# Side-chain swaps in a minibinder against an F-93 winged-helix protein

Target, an F-93 winged-helix domain-containing protein from Halobacteria (possibly a single domain of it): MALVDERKVQVLDYIHDNEPITGYDIASDKDNDIDYTQSYIYDVLGELEDEGMIEVADREPEGRKRVHYQLTENGRLLLEALDRIDP

Starting minibinder, 90 residues: DRKLSLEELFRIVLPVFESGSFTPESIAILRPRMPDSLYNFLYFLLQAYEEKRREEAENPSPESREKLERATERFAKVMLNVLETYREKQ

Co-folded model of the target and the binder:
Amino acid sequence: MALVDERKVQVLDYIHDNEPITGYDIASDKDNDIDYTQSYIYDVLGELEDEGMIEVADREPEGRKRVHYQLTENGRLLLEALDRIDP
Amino acid sequence: DRKLSLEELFRIVLPVFESGSFTPESIAILRPRMPDSLYNFLYFLLQAYEEKRREEAENPSPESREKLERATERFAKVMLNVLETYREKQ
């Protein structure tokens, strides 16, 4: 796969505004600025987690059905570096 | 895979800030040392930084220079944190 593209940054933006949030909610929101198919969203989330930009938020012990994500400190710092959010 | 050393981290970061420009050669030594997705992410960081430098050069002003200085600090920190996080996982 080549480079991180603008769409990964858009996913980070969306998580920043809505965290903690599931991949399903990201993929299902037609009003976000992200122009992806649902299957591509899950691939992007995996890459962002591997890159250290997002992390799994703690789940309820009673077995939440869906994984929730949040930004790491490094994910927030990247958005700051790209002028997407204020420090 | 061997752990990244402090010397290797220094060699990756210093040329980006000394030269003020991006090249794939800046991080080429890392390619066999890490997953493709992480390498591609570092490549993205270098490209994004170079774009910020180009933007400042095209429309220089005190405001754009200050903005570039802040961006330089943030990109450097992101890159170091990503590399340190990966180093710790090894």

The site was a largely helical surface. From binder helix 3, F41 lay against target E51, M53 and L78, F44 met target V9, and K52 formed a salt bridge with target D83. From binder helix 4, R74, F75, K77 and V78 covered the target helix spanning N74 to L82.

All structures were computer models, and binding effects were predicted from them rather than measured. Each mutant was built on the best design so far, called the working design.

## 1. R2P, S37K, V78A

R2P, S37K and V78A brought a large predicted loss in complex formation. Binder V78 had rested against target N74, L77 and L78, while S37 grazed target E51 and R2 had no steady contact. The mutant could not be placed reliably, leaving the cause unresolved.

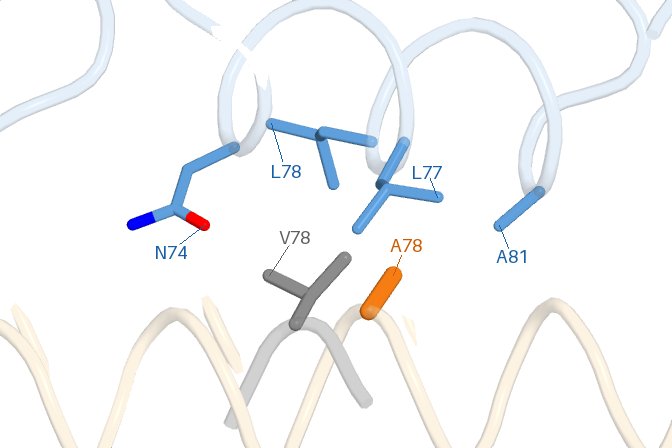
V78A beside target N74, L77, L78 and A81, with the old side chain gray, the new one orange and target residues blue. The close-ups each come from a single predicted structure, whose polar contacts are dashed; the text counts only contacts that most of the models share.

## 2. F44R, F75H, N81D

The modelled interaction of the F44R, F75H, N81D mutant was far weaker. Binder F44 had contacted target V9, F75 had covered target A81 and L82, and N81 had skimmed target N74 and L77. No dependable complex emerged, perhaps because polar groups replaced phenyl rings on a nonpolar surface.

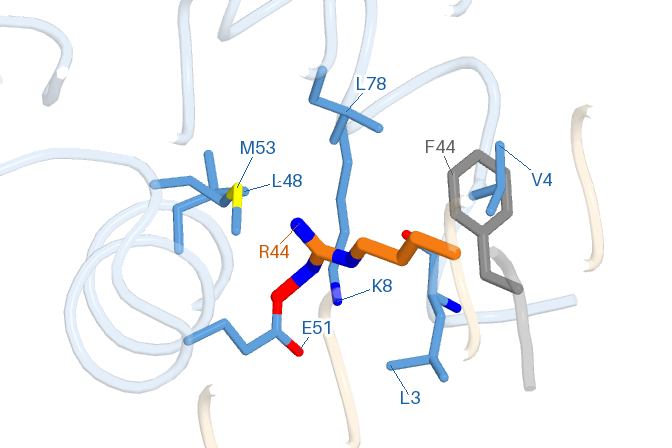
F44R near target V4, K8, M53 and L78.

## 3. P32E, S37K, A71Q

For P32E, S37K and A71Q, the computed verdict was favorable. The longer, positive binder K37 formed a salt bridge with target E47. Binder Q71 hydrogen-bonded to target D83, whereas alanine had only brushed target A81. Binder E32 made no steady contact, but K89 gained a hydrogen bond to the target D50 backbone. These polar links plausibly shared the credit, and the mutant became the working design.

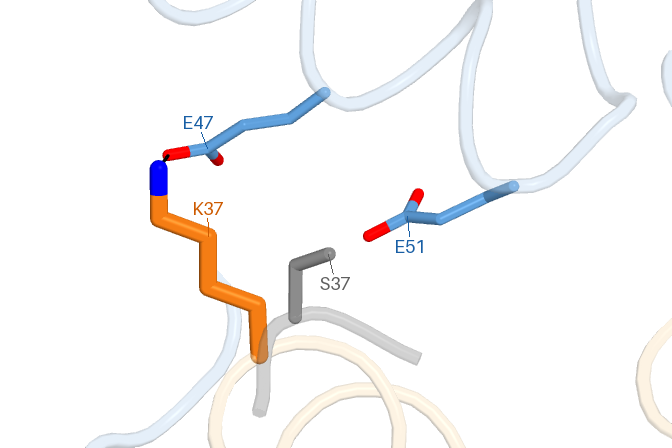
S37K with target E47 and E51.

## 4. F41L, F44Y, Q47W

The predicted outcome of F41L, F44Y and Q47W was a large loss, with no trustworthy binding position. Binder F41 had lain against target E51, M53 and L78, F44 against target V4 and V9, and Q47 beside target L3. Shrinking one side chain while adding a hydroxyl and a bulky indole nearby may have spoiled the fit.

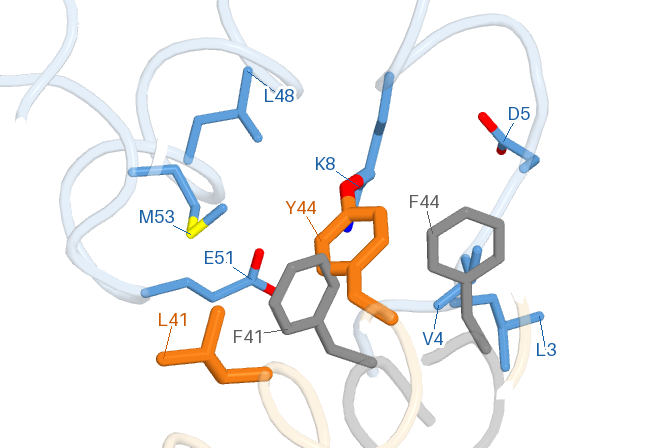
F44Y and F41L near target V4, K8, E51 and M53.

## 5. R31K, E51D, A57E

With R31K, E51D and A57E, predicted affinity held steady. None of these binder positions touched the target consistently before or after, and the swaps were not kept.

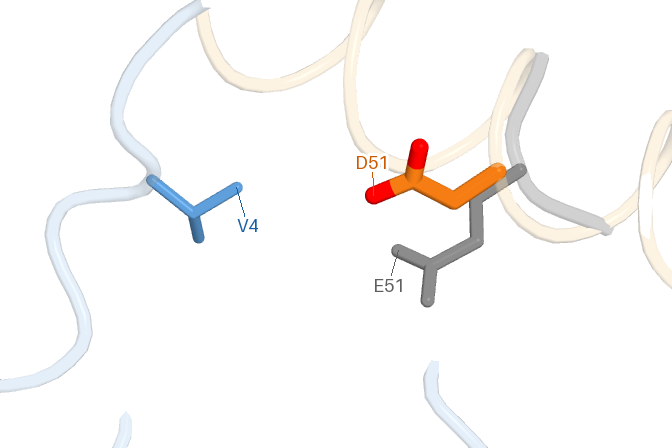
E51D near target V4.

## 6. E51D, N81H, V82A

E51D, N81H and V82A gave a predicted gain. The binder shifted, and its D51 now met target A2 and L3 and hydrogen-bonded to the backbone of L3 and V4, a role suited to a short carboxylate. Binder N81 had bonded to target N74; H81 instead bonded to target E73 and leaned on L77. Binder position 82 remained marginal.

Binder K37 exchanged target E47 for G52, F41 left target E51, and N40 engaged target E51 and the D50 backbone. Since E51D had made no difference in mutant 5, its new contacts probably depended on the shift. This became the working design.

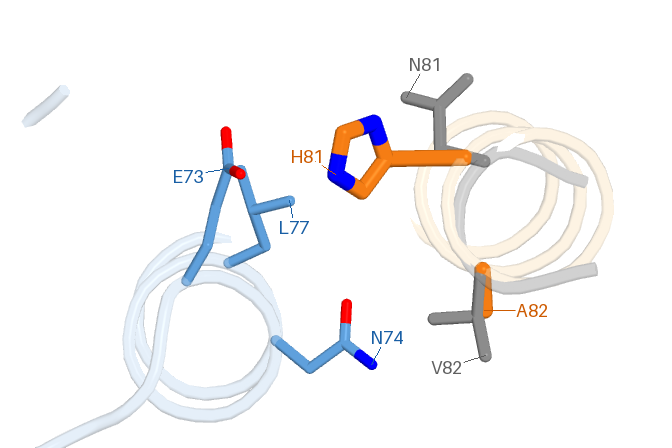
N81H and V82A with target E73, N74 and L77, the old binder laid onto the new pose.

## 7. D1S, D51M, R54Q

The D1S, D51M, R54Q mutant lost much of the working design's modelled strength. Binder M51, lacking a carboxylate, gave up the bonds to the target L3 and V4 backbone, the likeliest cause. Binder Q54 loosened arginine's contact with target L3, and position 1 stayed uninvolved. A new contact between binder K52 and target L82 did not compensate.

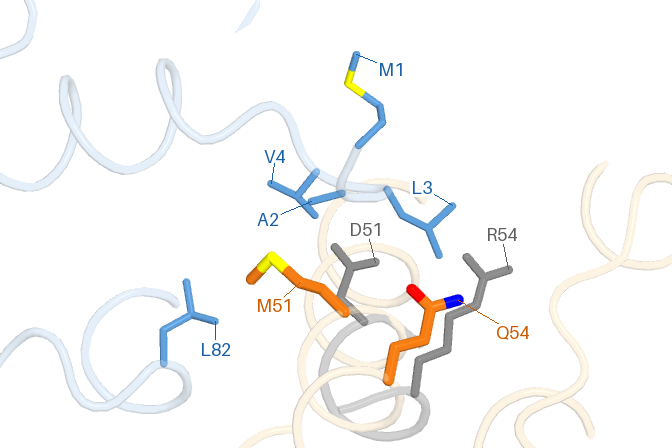
D51M and R54Q beside target M1, A2, L3, V4 and L82.

## 8. D51I, Q71R, H81V

For D51I, Q71R and H81V, the predicted verdict was strongly unfavorable, and the binder's placement was uncertain. The replaced residues had hydrogen-bonded to the target's L3 and V4 backbone, D83 and E73, respectively. Isoleucine and valine side chains cannot make such bonds, which may explain the loss.

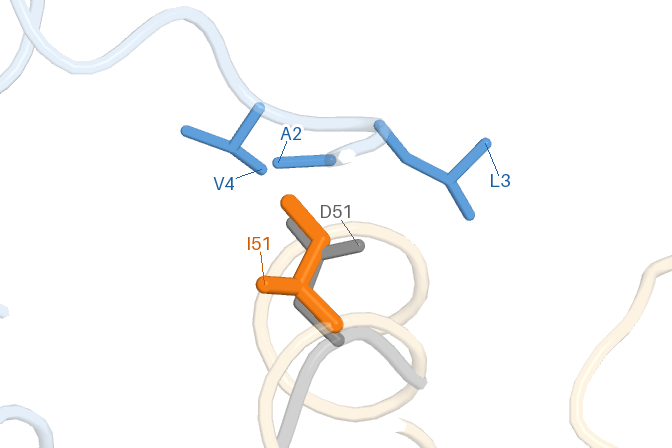
D51I near target A2, L3 and V4, the variant laid onto the earlier design's pose.

## 9. F44I, E50V, D51M

Against the working design, F44I, E50V and D51M produced a large computed loss. Binder F44 had spanned target V4, K8, M53 and L78; in a shifted complex, I44 met target L3, E51 and L78. Binder V50 lost target L3, and M51 touched target V4 without hydrogen bonding. Binder K37 and N40 also lost their partners, and new contacts around target L77, L78 and D83 evidently fell short.

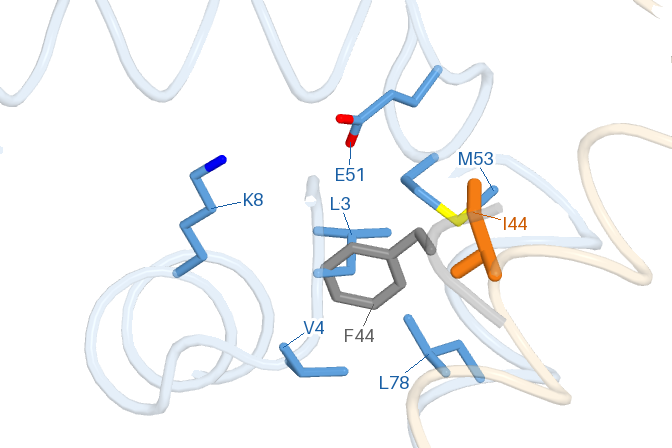
F44I among target L3, V4, K8, E51, M53 and L78.

## 10. N40Q, F44M, E50K

With N40Q, F44M and E50K, predicted affinity fell sharply and no credible arrangement was found. The swaps lengthened the binder amide bonded to the target D50 backbone, made the flat side chain beside target M53 and L78 flexible, and reversed a charge beside target L3. Any could have contributed.

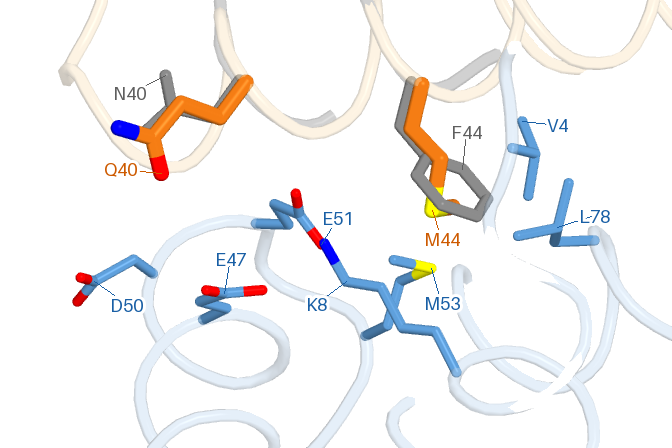
F44M and N40Q near target K8, D50, E51, M53 and L78, the variant laid onto the earlier design's pose.

## 11. F44L, R54D, H81M

F44L, R54D and H81M caused a large predicted loss, with no well-defined complex. Binder R54 had touched target L3, and H81 had bonded to target E73, which methionine could not readily do. Leucine kept binder position 44 hydrophobic but may have covered too little of the patch.

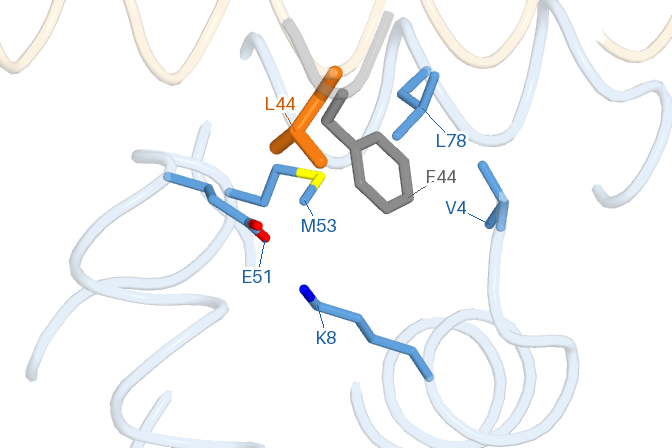
F44L near target V4, K8, M53 and L78, the variant laid onto the earlier design's pose.

## 12. F44K, A48G, A82T

The F44K, A48G, A82T mutant was predicted to interact far more weakly and could not be docked convincingly. Both binder alanines had been peripheral, A48 near target V4 and L82, and A82 near target N74. Lysine would bring positive charge to a nonpolar patch beside target K8, and glycine may have loosened helix 3.

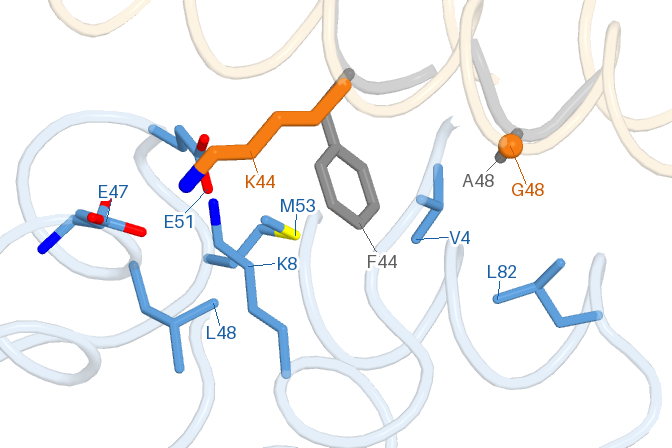
F44K and A48G near target V4, K8, M53 and L82, the variant laid onto the earlier design's pose.

## 13. K67R, V78A, Y86W

The modelled verdict on K67R, V78A and Y86W was favorable. Their own contacts did not explain it: binder position 67 still grazed target D83, 78 still met target L77, and 86 had no steady partner. However, binder Q71, R74 and K77 gained contact with target D83, P87 and L77, respectively. The smaller alanine may have let helix 4 settle closer, although V78A had also been part of the loss in mutant 1, on a different background. This became the working design.

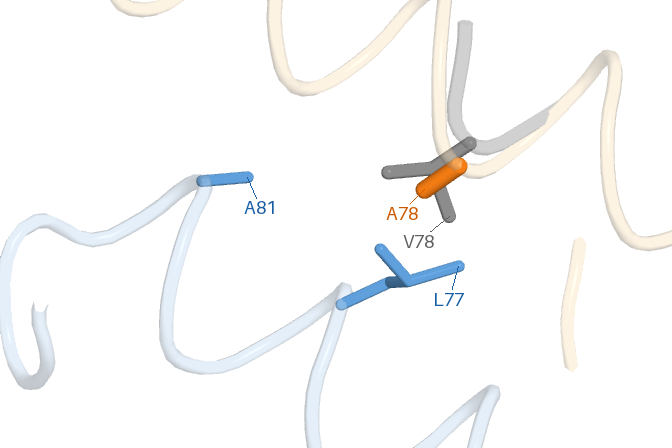
V78A with target L77 and A81.

## 14. I27L, E58A, R67K

The predicted outcome of I27L, E58A and R67K was a wash, and they were not kept. Binder positions 27 and 58 had no steady contacts, and either basic residue at 67 only skimmed target D83. K67R therefore probably contributed little to the preceding gain.

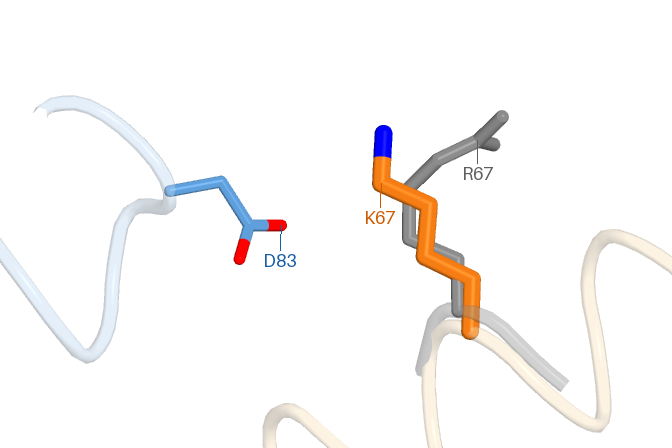
R67K near target D83.

## 15. R2P, M34L, R54Q

With R2P, M34L and R54Q, computed affinity stayed about level, and the working design stood. Binder loop positions 2 and 34 remained out of contact. Binder Q54 lost arginine's hydrogen bond to the target M1 backbone at no evident cost, which supported D51M as the main liability in mutant 7.

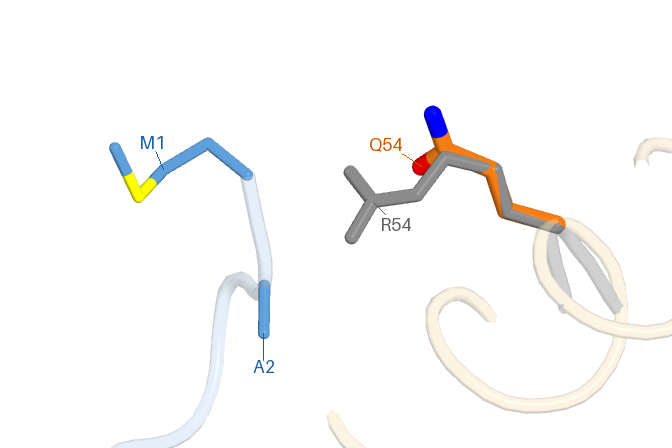
R54Q near target M1 and A2.

## 16. F41Q, R70N, Q71I

F41Q, R70N and Q71I led to a large predicted loss. Binder F41 had contacted target M53 and N74, while R70 formed a salt bridge and Q71 a hydrogen bond with target D83. No replacement kept a steady contact. The binder shifted, also losing target D50, G52 and P87. Removing both a hydrophobic anchor and the partners of D83 probably accounted for this.

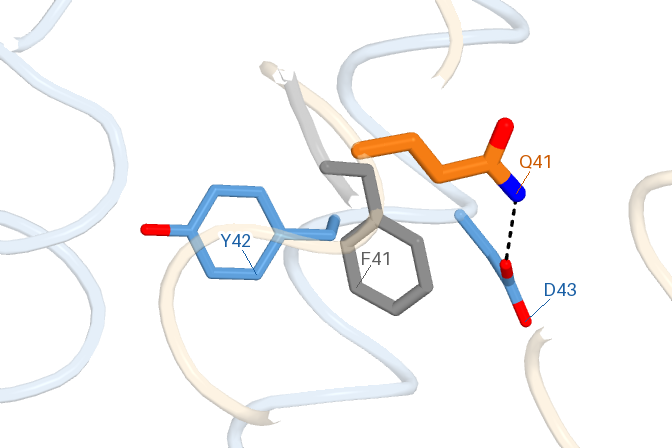
F41Q with target Y42 and D43, the old binder laid onto the new pose.

## The final design and the target's preferences

Mutant 13 was the best overall, with a confidently modelled interface and far better predicted binding than the start. It carried P32E, S37K, E51D, K67R, A71Q, V78A, N81H, V82A and Y86W.

Final sequence: DRKLSLEELFRIVLPVFESGSFTPESIAILRERMPDKLYNFLYFLLQAYEDKRREEAENPSPESRERLERQTERFAKAMLHALETWREKQ

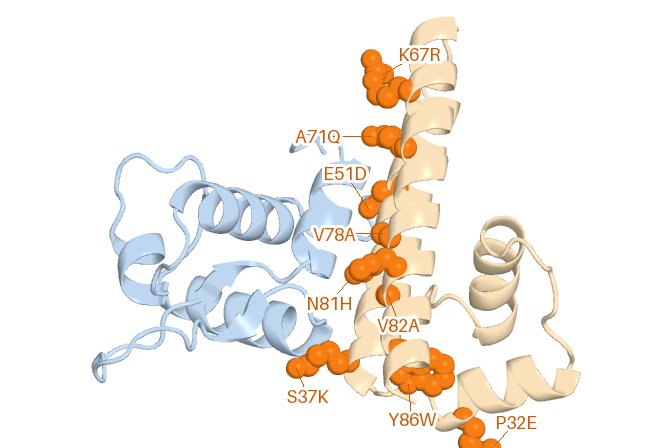
The final complex, with the target pale blue, the binder pale orange and side chains differing from the start as orange spheres.

The predictions favored a hydrophobic center, with binder F41 and F44 covering target V4, M53 and L78, F75 against target A81, and a small A78 beside target L77. Every mutant replacing F44 fared far worse, even with tyrosine or aliphatic residues, although each carried other swaps too.

Around this center, the models favored polar partners: binder D51 for the exposed backbone of target L3 and V4, N40 for the target D50 backbone, R70, Q71 and R74 for acidic target D83, and H81 beside target E73 and L77. Binder positions 54 and 67 appeared more forgiving. The changes to avoid, on these predictions, were replacing the central phenylalanines and putting hydrophobic side chains at binder positions 51, 71 or 81.